The surface covered by the binder consisted of a helical stretch, where exposed aliphatic side chains lay among small polar ones, and an adjoining loop bearing arginine, histidine, proline and glutamate. It belonged to a carrier domain-containing protein from Pseudomonadota, and the binder was a nanobody of 119 residues. All structures were computer models, and every effect on binding was predicted from them, not measured.

Target sequence: MEPSVHAVQTLDSETLNRWILVYLATIIGEPTDSLDASDLLSEYDLDSIDAVTMAIELQNTFKLRVHPETFMRRTESVYDVVARLV

Starting nanobody: EVQLVESGGGVVQPGGSLRLSCAASGSIDGLDFMAWYRQAPGKQRELVALIFSDGRTDSADSVKGRFTISRVNAKDTVYLQMNSLRPEDTALYYCYMYLSDDDGSKQYWGQGTLVTVSS

A model of the two together, with the target as the first chain:
């Protein structure tokens, strides 16, 4: 999605955290500022379609390797996911 | 290298049925996930049905009860049974497979098979 005529994109934890929180907020219908990256993923009550869709979108957006079940792991937070990706 | 070949698309009337097939060629050791996506003209591609290696399945609300994903365990083939088809199901349907093991992960997309639902 990034126009990349001349810019080098730098991937960092803050960019990934923000993207994921914005996506989650859209799915659950909450303001992004009400979400905390330290909350467990299980608290969002994502169905598998939403979770897998988000994982594939993340992979394609940032050219990362993201397992389709990444956002279905009940004992992880957004921080935990991002730590494995950077 | 894995190549995915879809088949089974075509033109049907509303209320009709189609069965899509996706066959993988090559080695698919480490298969974790298979899915069907669709993309209607002017719309974003959307996930419609999924099946994990342990047999769990799910489908999007828009097709729930009408579309069923399945897999034959002895084959590297996934199916999408589409019943009670509606004009809004008209789209290019893509097979997707995700493979991972200790050496890395790979995703594969098919070229798509067209489903047209019209009177």
């Amino acid at each position: 999605m990034e126009p990349s005529v001349h810019a080098v994109q730098t991937l960092d934890s803050e960019t990934l955290n923000r993207w994921i929180l914005v996506y989650l907020a859209t799915i659950i219908g909450e303001p992004t500022d009400s979400l905390d990256a330290s909350d467990l993923l299980s608290e969002y009550d994502l169905d598998s379609i939403d979770a897998v869709t988000m994982a594939i979108e993340l992979q394609n957006t940032f050219k990362l390797r993201v397992h389709p079940e990444t956002f279905m792991r009940r004992t992880e937070s957004v921080y935990d996911v991002v730590a494995r990706l950077v | 290298e894995v190549q995915l070949v879809e088949s089974g698309g075509g033109v049907v009337q509303p209320g009709g049925s189609l069965r899509l097939s996706c066959a993988a060629s090559g080695s698919i050791d480490g298969l974790d996930f298979m899915a069907w996506y669709r993309q209607a003209p002017g719309k974003q591609r959307e996930l419609v049905a999924l099946i994990f290696s342990d047999g769990r399945t799910d489908s999007a609300d828009s097709v729930k009860g009408r579309f069923t994903i399945s897999r034959v365990n002895a084959k590297d083939t996934v199916y999408l049974q589409m019943n009670s088809l509606r004009p809004e199901d008209t789209a290019l349907y893509y097979c997707y497979m995700y493979l991972s093991d200790d050496d890395g992960s790979k995703q594969y997309w098919g070229q798509g098979t067209l489903v047209t639902v019209s009177s």

Residues were numbered sequentially along each chain, without an antibody numbering scheme. In the starting model, the nanobody's Phe33, Leu47, Leu50, Phe52 and Tyr96 covered a hydrophobic patch formed by target Ile49, Val52, Ile56, Pro68 and Met72, while its Tyr98 lay along the loop. Its Asp32, Arg56, Asp58 and Gln107 made polar bonds to target His67, Glu69, Ser48 and Gln59, respectively. Each mutant was made from the parent sequence, meaning the best design up to that point, and compared with it. All substitutions were in the nanobody.

The combined substitutions Arg56 to Gln, Asp58 to Arg, Ser59 to Asn and Asp103 to Asn were predicted to reduce affinity greatly. No reliable binding arrangement emerged. In CDR2 of the parent, Arg56 had formed a salt bridge with target Glu69 and Asp58 a hydrogen bond with target Ser48, whereas the other two positions were peripheral. The altered CDR2 charges were plausible causes, but were not separated.

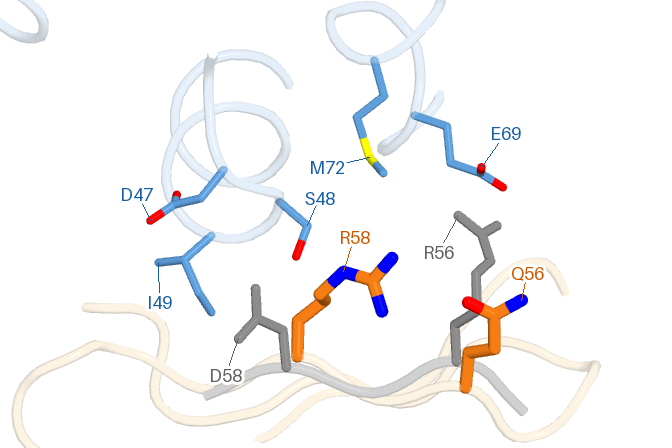
Asp58 to Arg and Arg56 to Gln laid onto the parent pose near target Asp47, Ser48, Ile49, Glu69 and Met72, with old side chains gray, new ones orange and target residues blue. Each close-up shows one of several predicted models, with close polar atoms joined by dashes; some don't hold up in repeat predictions, and the text doesn't count them.

What Leu50 to Met did was strengthen predicted binding, and this mutant became the parent sequence. Like leucine, methionine rested against target Ser48, Ile49 and Val52. The differences lay elsewhere: the nanobody's Ser53 gained hydrogen bonds to target Glu69 and its Tyr96 one to target Gln59, although the Arg56 salt bridge and the contact of Phe52 with target Val52 disappeared. The flexible, unbranched side chain may have let the surfaces settle differently.

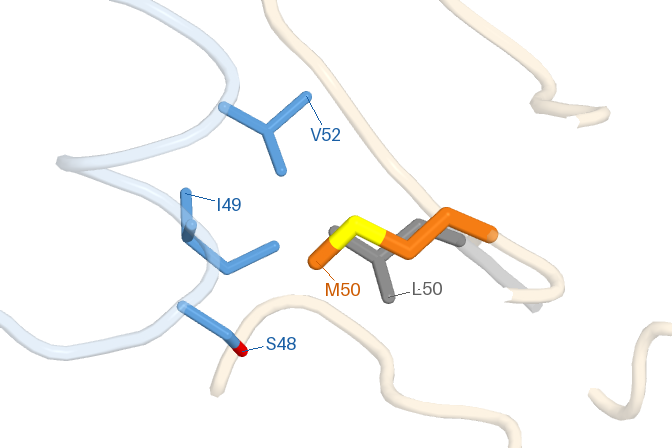
Leu50 to Met beside target Ser48, Ile49 and Val52.

With Phe33 to Tyr and Ser59 to Tyr, the complex was expected to be much less stable. The mutant could not be placed with confidence. Phe33, in CDR1, had lain against target Val52 and Pro68, where an added hydroxyl might have been buried without a partner. Ser59 had only grazed target Ile49, but a bulky ring there could also have been responsible.

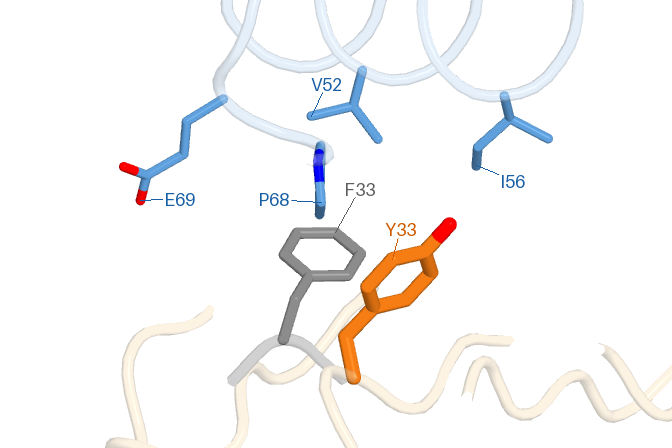
Phe33 to Tyr near target Val52, Ile56, Pro68 and Glu69.

For the Tyr98 to Arg mutant, predicted binding was far weaker than that of the parent sequence. This CDR3 tyrosine had covered target Val66, His67 and Pro68 and hydrogen-bonded to the His67 backbone; with arginine, no dependable complex was found. The loop appeared to need a broad ring, and a positive charge near target Arg65 may have added to the penalty.

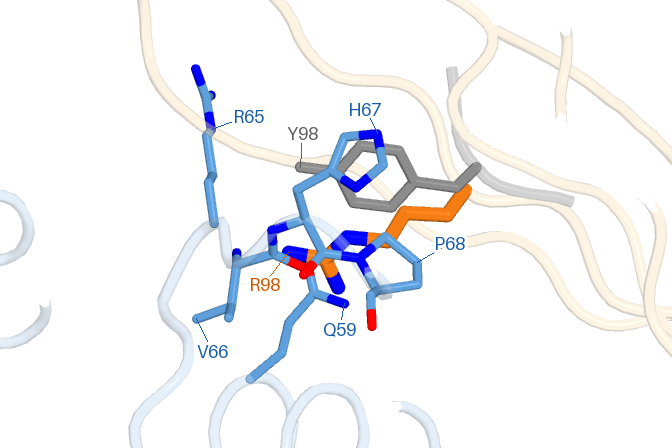
Tyr98 to Arg laid onto the parent pose beside target Gln59 and the Arg65 to Pro68 segment.

Together, Ser53 to Gly, Asp58 to Asn, Tyr98 to His and Ser105 to His sharply lowered predicted affinity. The mode of binding became uncertain. Glycine lacked the hydroxyl that Ser53 had offered target Glu69, asparagine changed the partner of target Ser48, and His98 presented a smaller, more polar ring to the loop. Ser105 had merely skirted target Arg65. No single cause could be assigned.

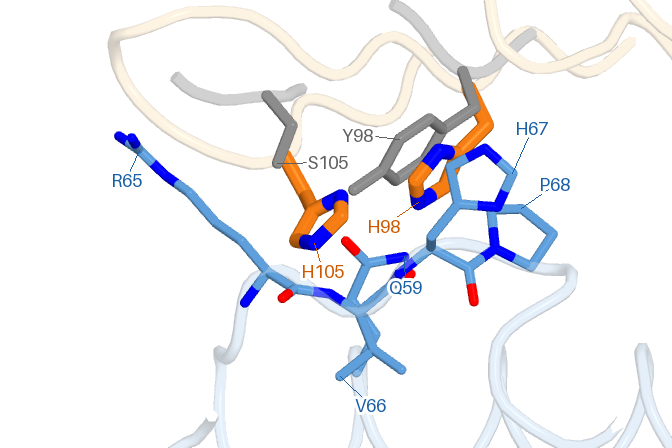
Tyr98 to His and Ser105 to His laid onto the parent pose near target Gln59 and the Arg65 to Pro68 segment.

The effect of Asp103 to Gln with Gln107 to Arg was to weaken predicted binding. Position 103 remained at the fringe of target Arg65. Arg107 still touched target Gln59 but lost the hydrogen bonds that glutamine had made to it and to target Asn60, and the nanobody's Tyr37 left target Ile56. An amide, able both to donate and to accept hydrogen bonds, probably suited these target amides better.

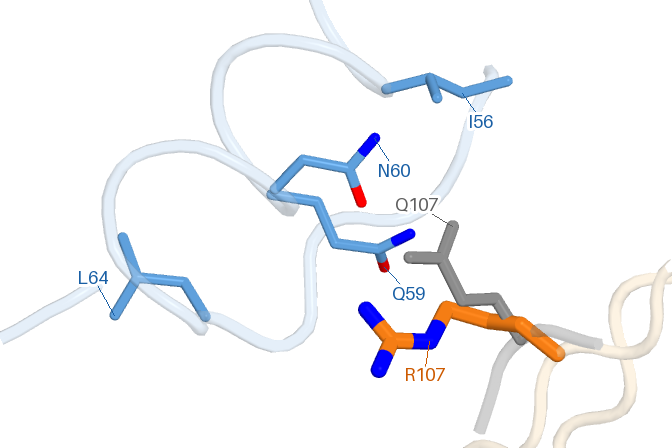
Gln107 to Arg near target Ile56, Gln59, Asn60 and Leu64.

Once the nanobody acquired Phe52 to Met, Asp58 to Leu, Tyr98 to Thr and Asp103 to Glu, the computed stability of the complex fell steeply. No trustworthy pose remained. The mutant gave up the Phe52 ring against target Ser48, Glu69 and Met72, the Tyr98 ring on the loop, and the Asp58 bond to target Ser48. Any of these losses might have sufficed.

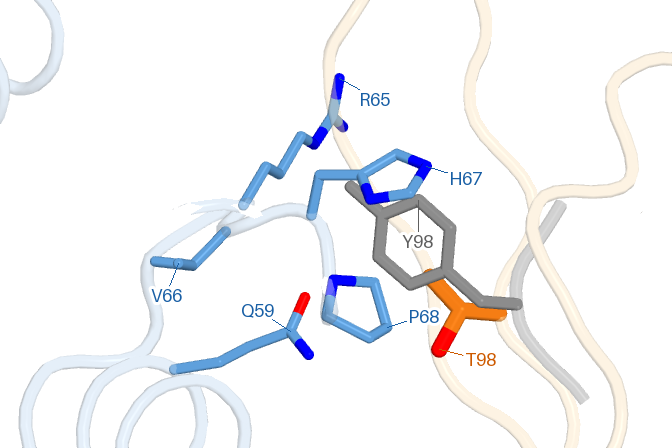
Tyr98 to Thr laid onto the parent pose beside target Gln59 and the Arg65 to Pro68 segment.

Binding of the Asp58 to Pro mutant was predicted to be much weaker than that of the parent sequence. The model offered no convincing complex. Proline could not reproduce the side-chain hydrogen bond to target Ser48, and its constrained backbone may also have distorted the edge of CDR2.

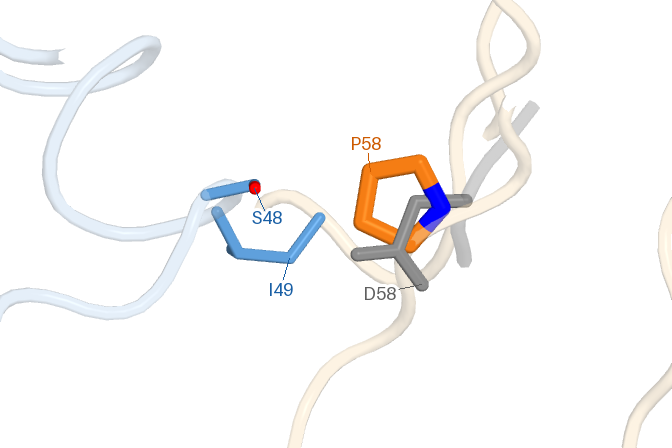
Asp58 to Pro beside target Ser48 and Ile49.

The substitutions Asp32 to Asn, Asp58 to Ser, Tyr98 to Leu and Gly104 to Val greatly reduced predicted affinity. The nanobody shifted, and none of the new residues kept a consistent hold on the target. Asp32 no longer being present, its bond to target His67 was gone, as were the former links from position 58 to target Ser48 and from position 98 to the loop. Weakening several anchors at once probably allowed the movement.

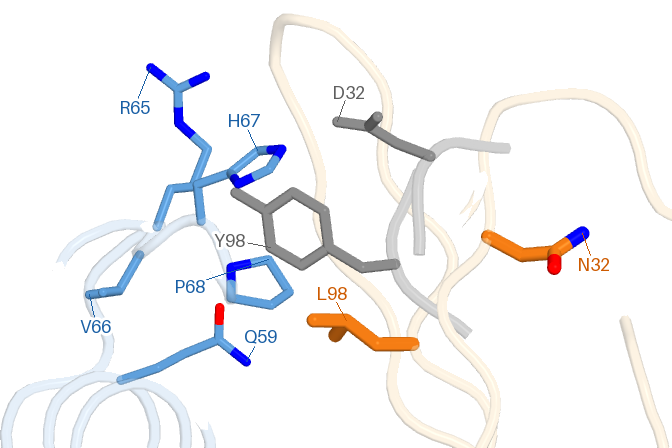
Tyr98 to Leu and Asp32 to Asn near target Gln59 and the Arg65 to Pro68 segment.

What Met50 to Ile, Asp58 to Arg, Tyr96 to Lys and Asp103 to Ile did together was severely impair predicted binding. The mutant found no reliable orientation. Tyr96 had covered target Ile56 and bonded to target Gln59, so lysine would have brought a charge to a partly hydrophobic site. That change could not be disentangled from the branching at position 50 or the charge reversal at position 58.

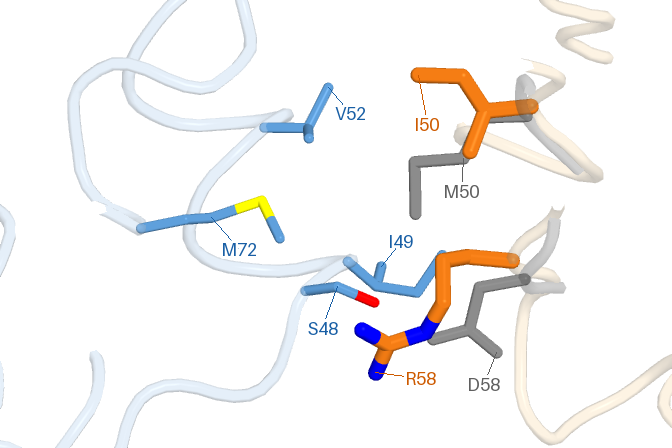
Met50 to Ile and Asp58 to Arg laid onto the parent pose near target Ser48, Ile49, Val52 and Met72.

Given Tyr98 to Trp and Lys106 to Tyr, the complex was expected to be more stable, and the pair passed into the parent sequence. Tryptophan kept the coverage of target Val66, His67 and Pro68 and extended it to Arg65, though without tyrosine's hydrogen bond to the His67 backbone. Tyr106 also leaned on target Arg65, where lysine had made no lasting contact. Aromatic faces pair well with arginine, so either ring, or both, could have supplied the gain.

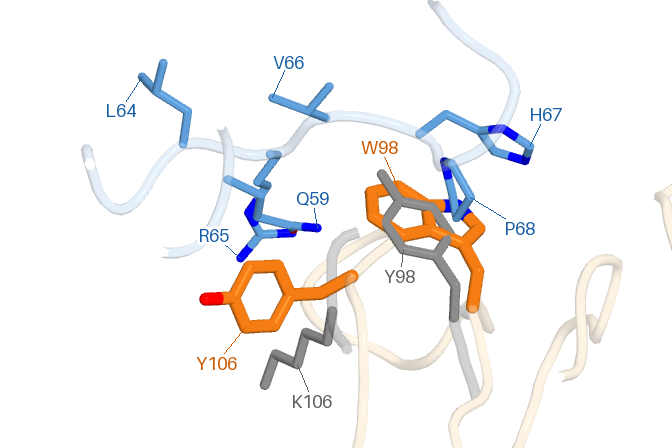
Tyr98 to Trp and Lys106 to Tyr beside target Gln59 and the Leu64 to Pro68 segment.

The Tyr96 to Val mutant was predicted to bind far more weakly than the parent sequence. Tyrosine had spanned target Ile56 and Pro68, whereas valine held neither, and the nanobody's Trp98 and Ser105 lost contacts with target Arg65. Hydrophobicity alone was apparently insufficient: the position seemed to require a ring's reach, which may also have steadied CDR3.

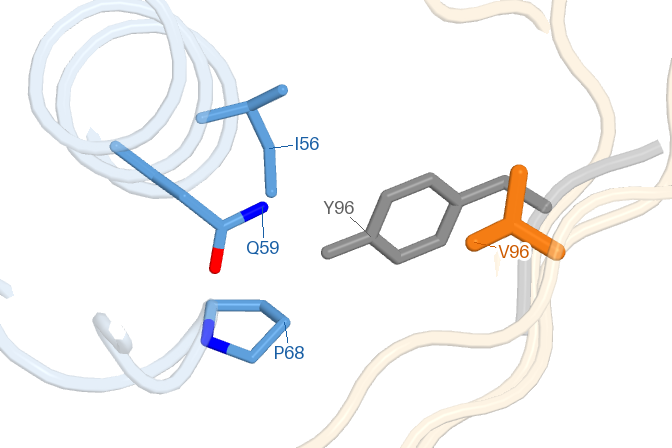
Tyr96 to Val near target Ile56, Gln59 and Pro68.

In combination, Phe33 to Leu, Asp103 to Glu, Gly104 to Glu and Ser105 to Thr reduced predicted affinity. Leu33 kept target Pro68 but relinquished Val52 and Glu69. Glu103 preserved a backbone bond to target Arg65, Glu104 stayed peripheral, and Thr105 bonded to target Gln59. Although the Arg56 salt bridge returned, the nanobody's Asp32 lost its bond to target His67 and its Asp61 approached the like charge of target Asp47. These mixed changes did not single out a cause.

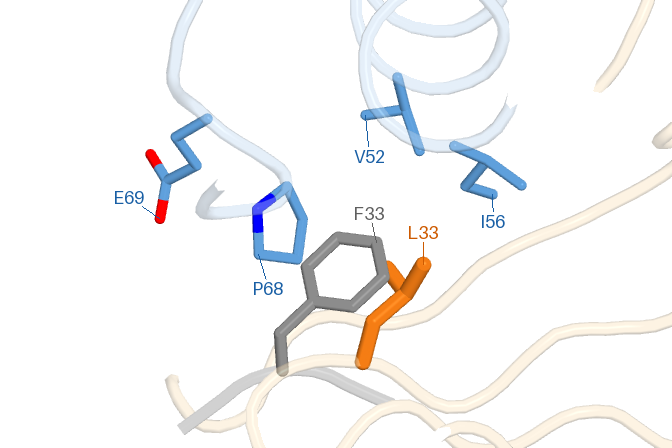
Phe33 to Leu near target Val52, Ile56, Pro68 and Glu69.

The net effect of Phe33 to Leu, Met50 to Leu, Gly104 to Glu and Ser105 to Asn was to strengthen predicted binding, and all four were carried forward. Leu33 again touched only target Pro68, Leu50 covered the same residues as methionine, and positions 104 and 105 made no stable contact. The nanobody's Phe52 regained target Val52 and its Arg56 bridged to target Glu69, while its Ser53 bonds were lost. Since Leu33 and Glu104 also occurred in the preceding mutant, the contrast lay at positions 50, 103 and 105. The return of Leu50 suggested that the preferred residue there depended on its surroundings.

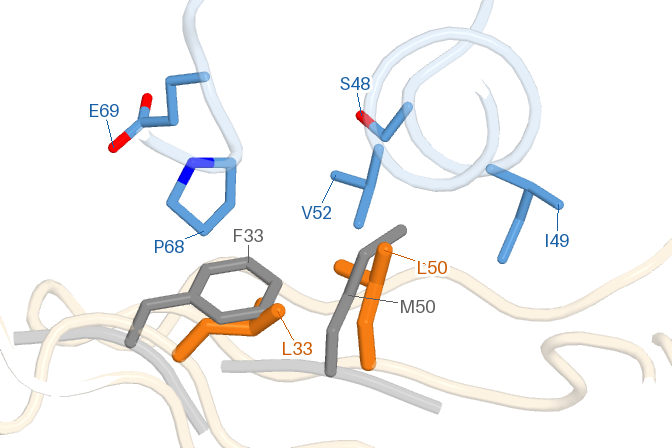
Met50 to Leu and Phe33 to Leu near target Ser48, Ile49, Val52, Pro68 and Glu69.

With Leu50 to Phe, the complex was expected to be about as stable as before, and the parent sequence was retained. The ring met target Ser48, Ile49 and Val52, as leucine had. The nanobody's Phe52 traded target Val52 for Pro68, its Asp58 recovered a bond to target Ser48, and its Tyr106 lost one to the target Leu64 backbone. The site seemed to accommodate extra bulk without rewarding it.

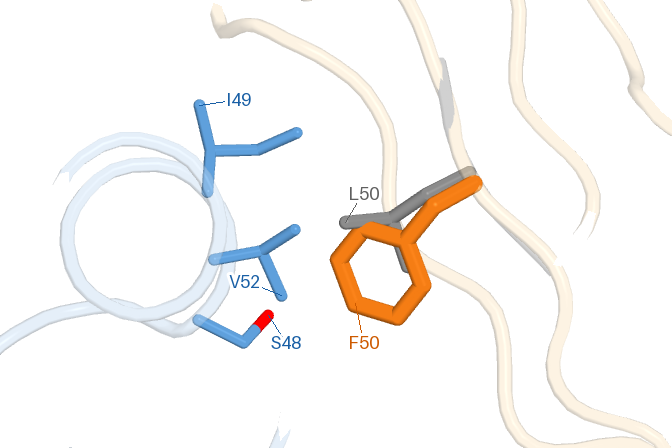
Leu50 to Phe beside target Ser48, Ile49 and Val52.

For the mutant combining Asp58 to Gln, Tyr96 to Asp, Tyr106 to Phe and Gln107 to Met, predicted binding fell far below that of the parent sequence. No credible pose was obtained. Aspartate replaced the ring over target Ile56, Phe106 lacked the hydroxyl available to the target Leu64 backbone, and Met107 lacked the amide that had engaged target Gln59 and Asn60. The contribution of Gln58 could not be separated from these losses.

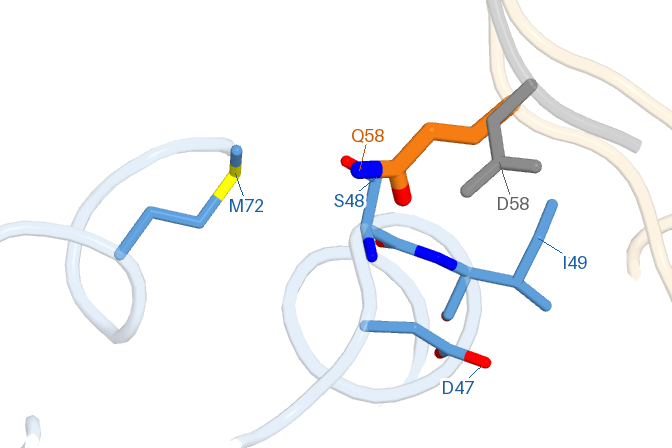
Asp58 to Gln laid onto the parent pose near target Asp47, Ser48, Ile49 and Met72.

The Asp58 to Leu substitution was predicted to reduce affinity greatly. Leucine removed a like-charge pairing with target Asp47 and still touched target Ser48 and Ile49. However, the nanobody's Leu50 lost those same residues, and its Phe52 lost target Val52. Aspartate may therefore have helped to position the neighboring CDR2 side chains, a role that direct contacts alone did not reveal.

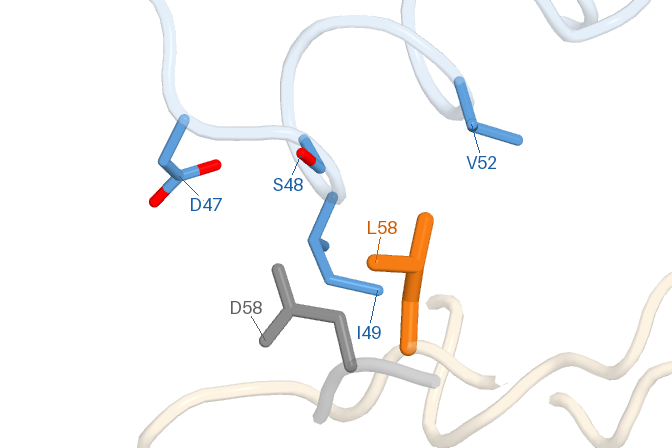
Asp58 to Leu near target Asp47, Ser48, Ile49 and Val52.

What Asp101 to Phe did was leave predicted binding essentially unchanged, and it was not adopted. Both side chains only brushed target Arg65. This part of CDR3 probably lay too far out for either charge or aromatic surface to matter.

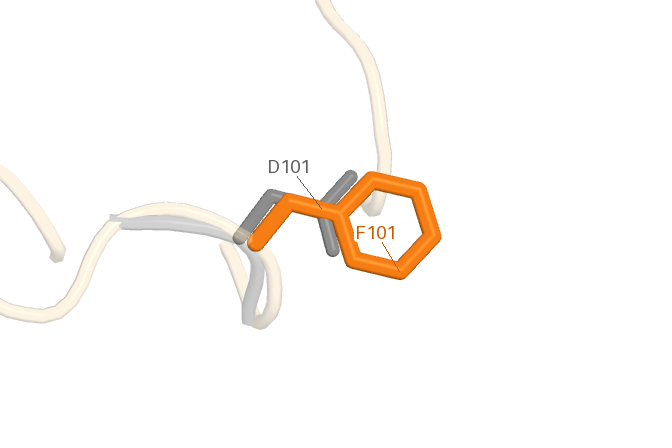
Asp101 to Phe, with no target residue near enough to be drawn.

On reversion of Tyr106 to Lys, the complex was expected to be less stable. Tyrosine had rested against target Gln59 and Arg65 and bonded to the Leu64 backbone; lysine maintained none of this. The nanobody's Trp98 also lost target Arg65 and a bond to the Val66 backbone. The result isolated a contribution from Tyr106 and suggested that the two rings supported each other.

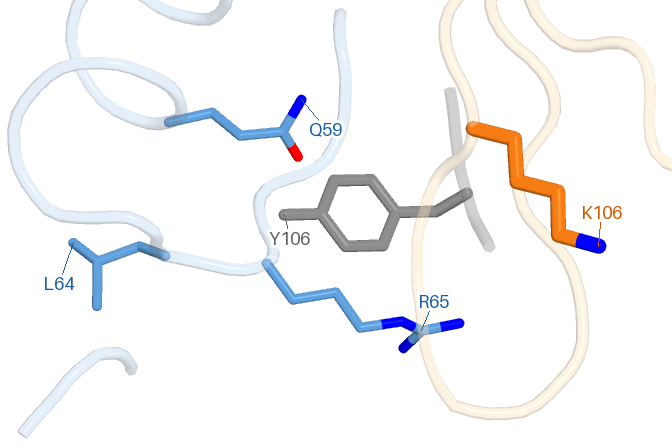
Tyr106 to Lys near target Gln59, Leu64 and Arg65.

The best design overall was thus the mutant that introduced Leu33, Glu104 and Asn105 and restored Leu50, while inheriting Trp98 and Tyr106. Its interface was modelled with confidence, and its predicted binding was far stronger than that of the starting nanobody.

Final nanobody: EVQLVESGGGVVQPGGSLRLSCAASGSIDGLDLMAWYRQAPGKQRELVALIFSDGRTDSADSVKGRFTISRVNAKDTVYLQMNSLRPEDTALYYCYMWLSDDDENYQYWGQGTLVTVSS

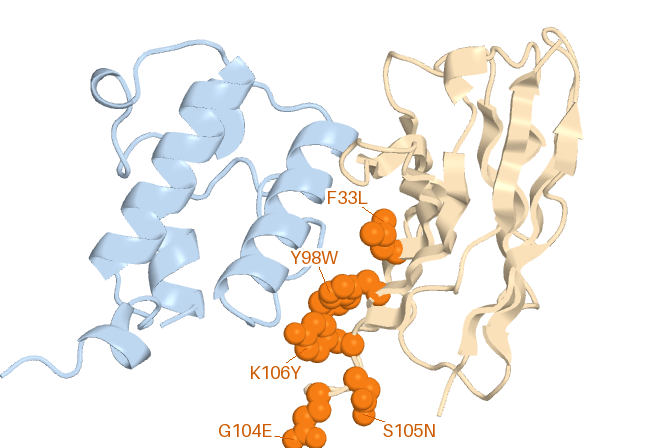
The final complex, with the target pale blue, the nanobody pale orange and side chains differing from the start as orange spheres.

On this target, the predictions favored large aromatic residues in CDR3: Tyr96 over target Ile56, Trp98 along the target loop from Arg65 to Pro68, and Tyr106 against target Gln59 and Arg65. They favored hydrophobic coverage of the patch around target Ile49, Val52, Pro68 and Met72, supplied by Leu33, Leu47, Phe52 and position 50, where leucine, methionine and phenylalanine each served in some background. Polar residues completed the rim, with Asp32 facing target His67, Arg56 facing Glu69, Asp103 facing Arg65, and Gln107 facing Gln59 and Asn60, although none was tested alone.

The predictions argued against small or charged residues at positions 96 and 98, and against lysine at 106. They also favored keeping Asp58 despite the nearby target Asp47: every mutant that replaced it fared far worse, including the one that simply exchanged this apparent repulsion for leucine.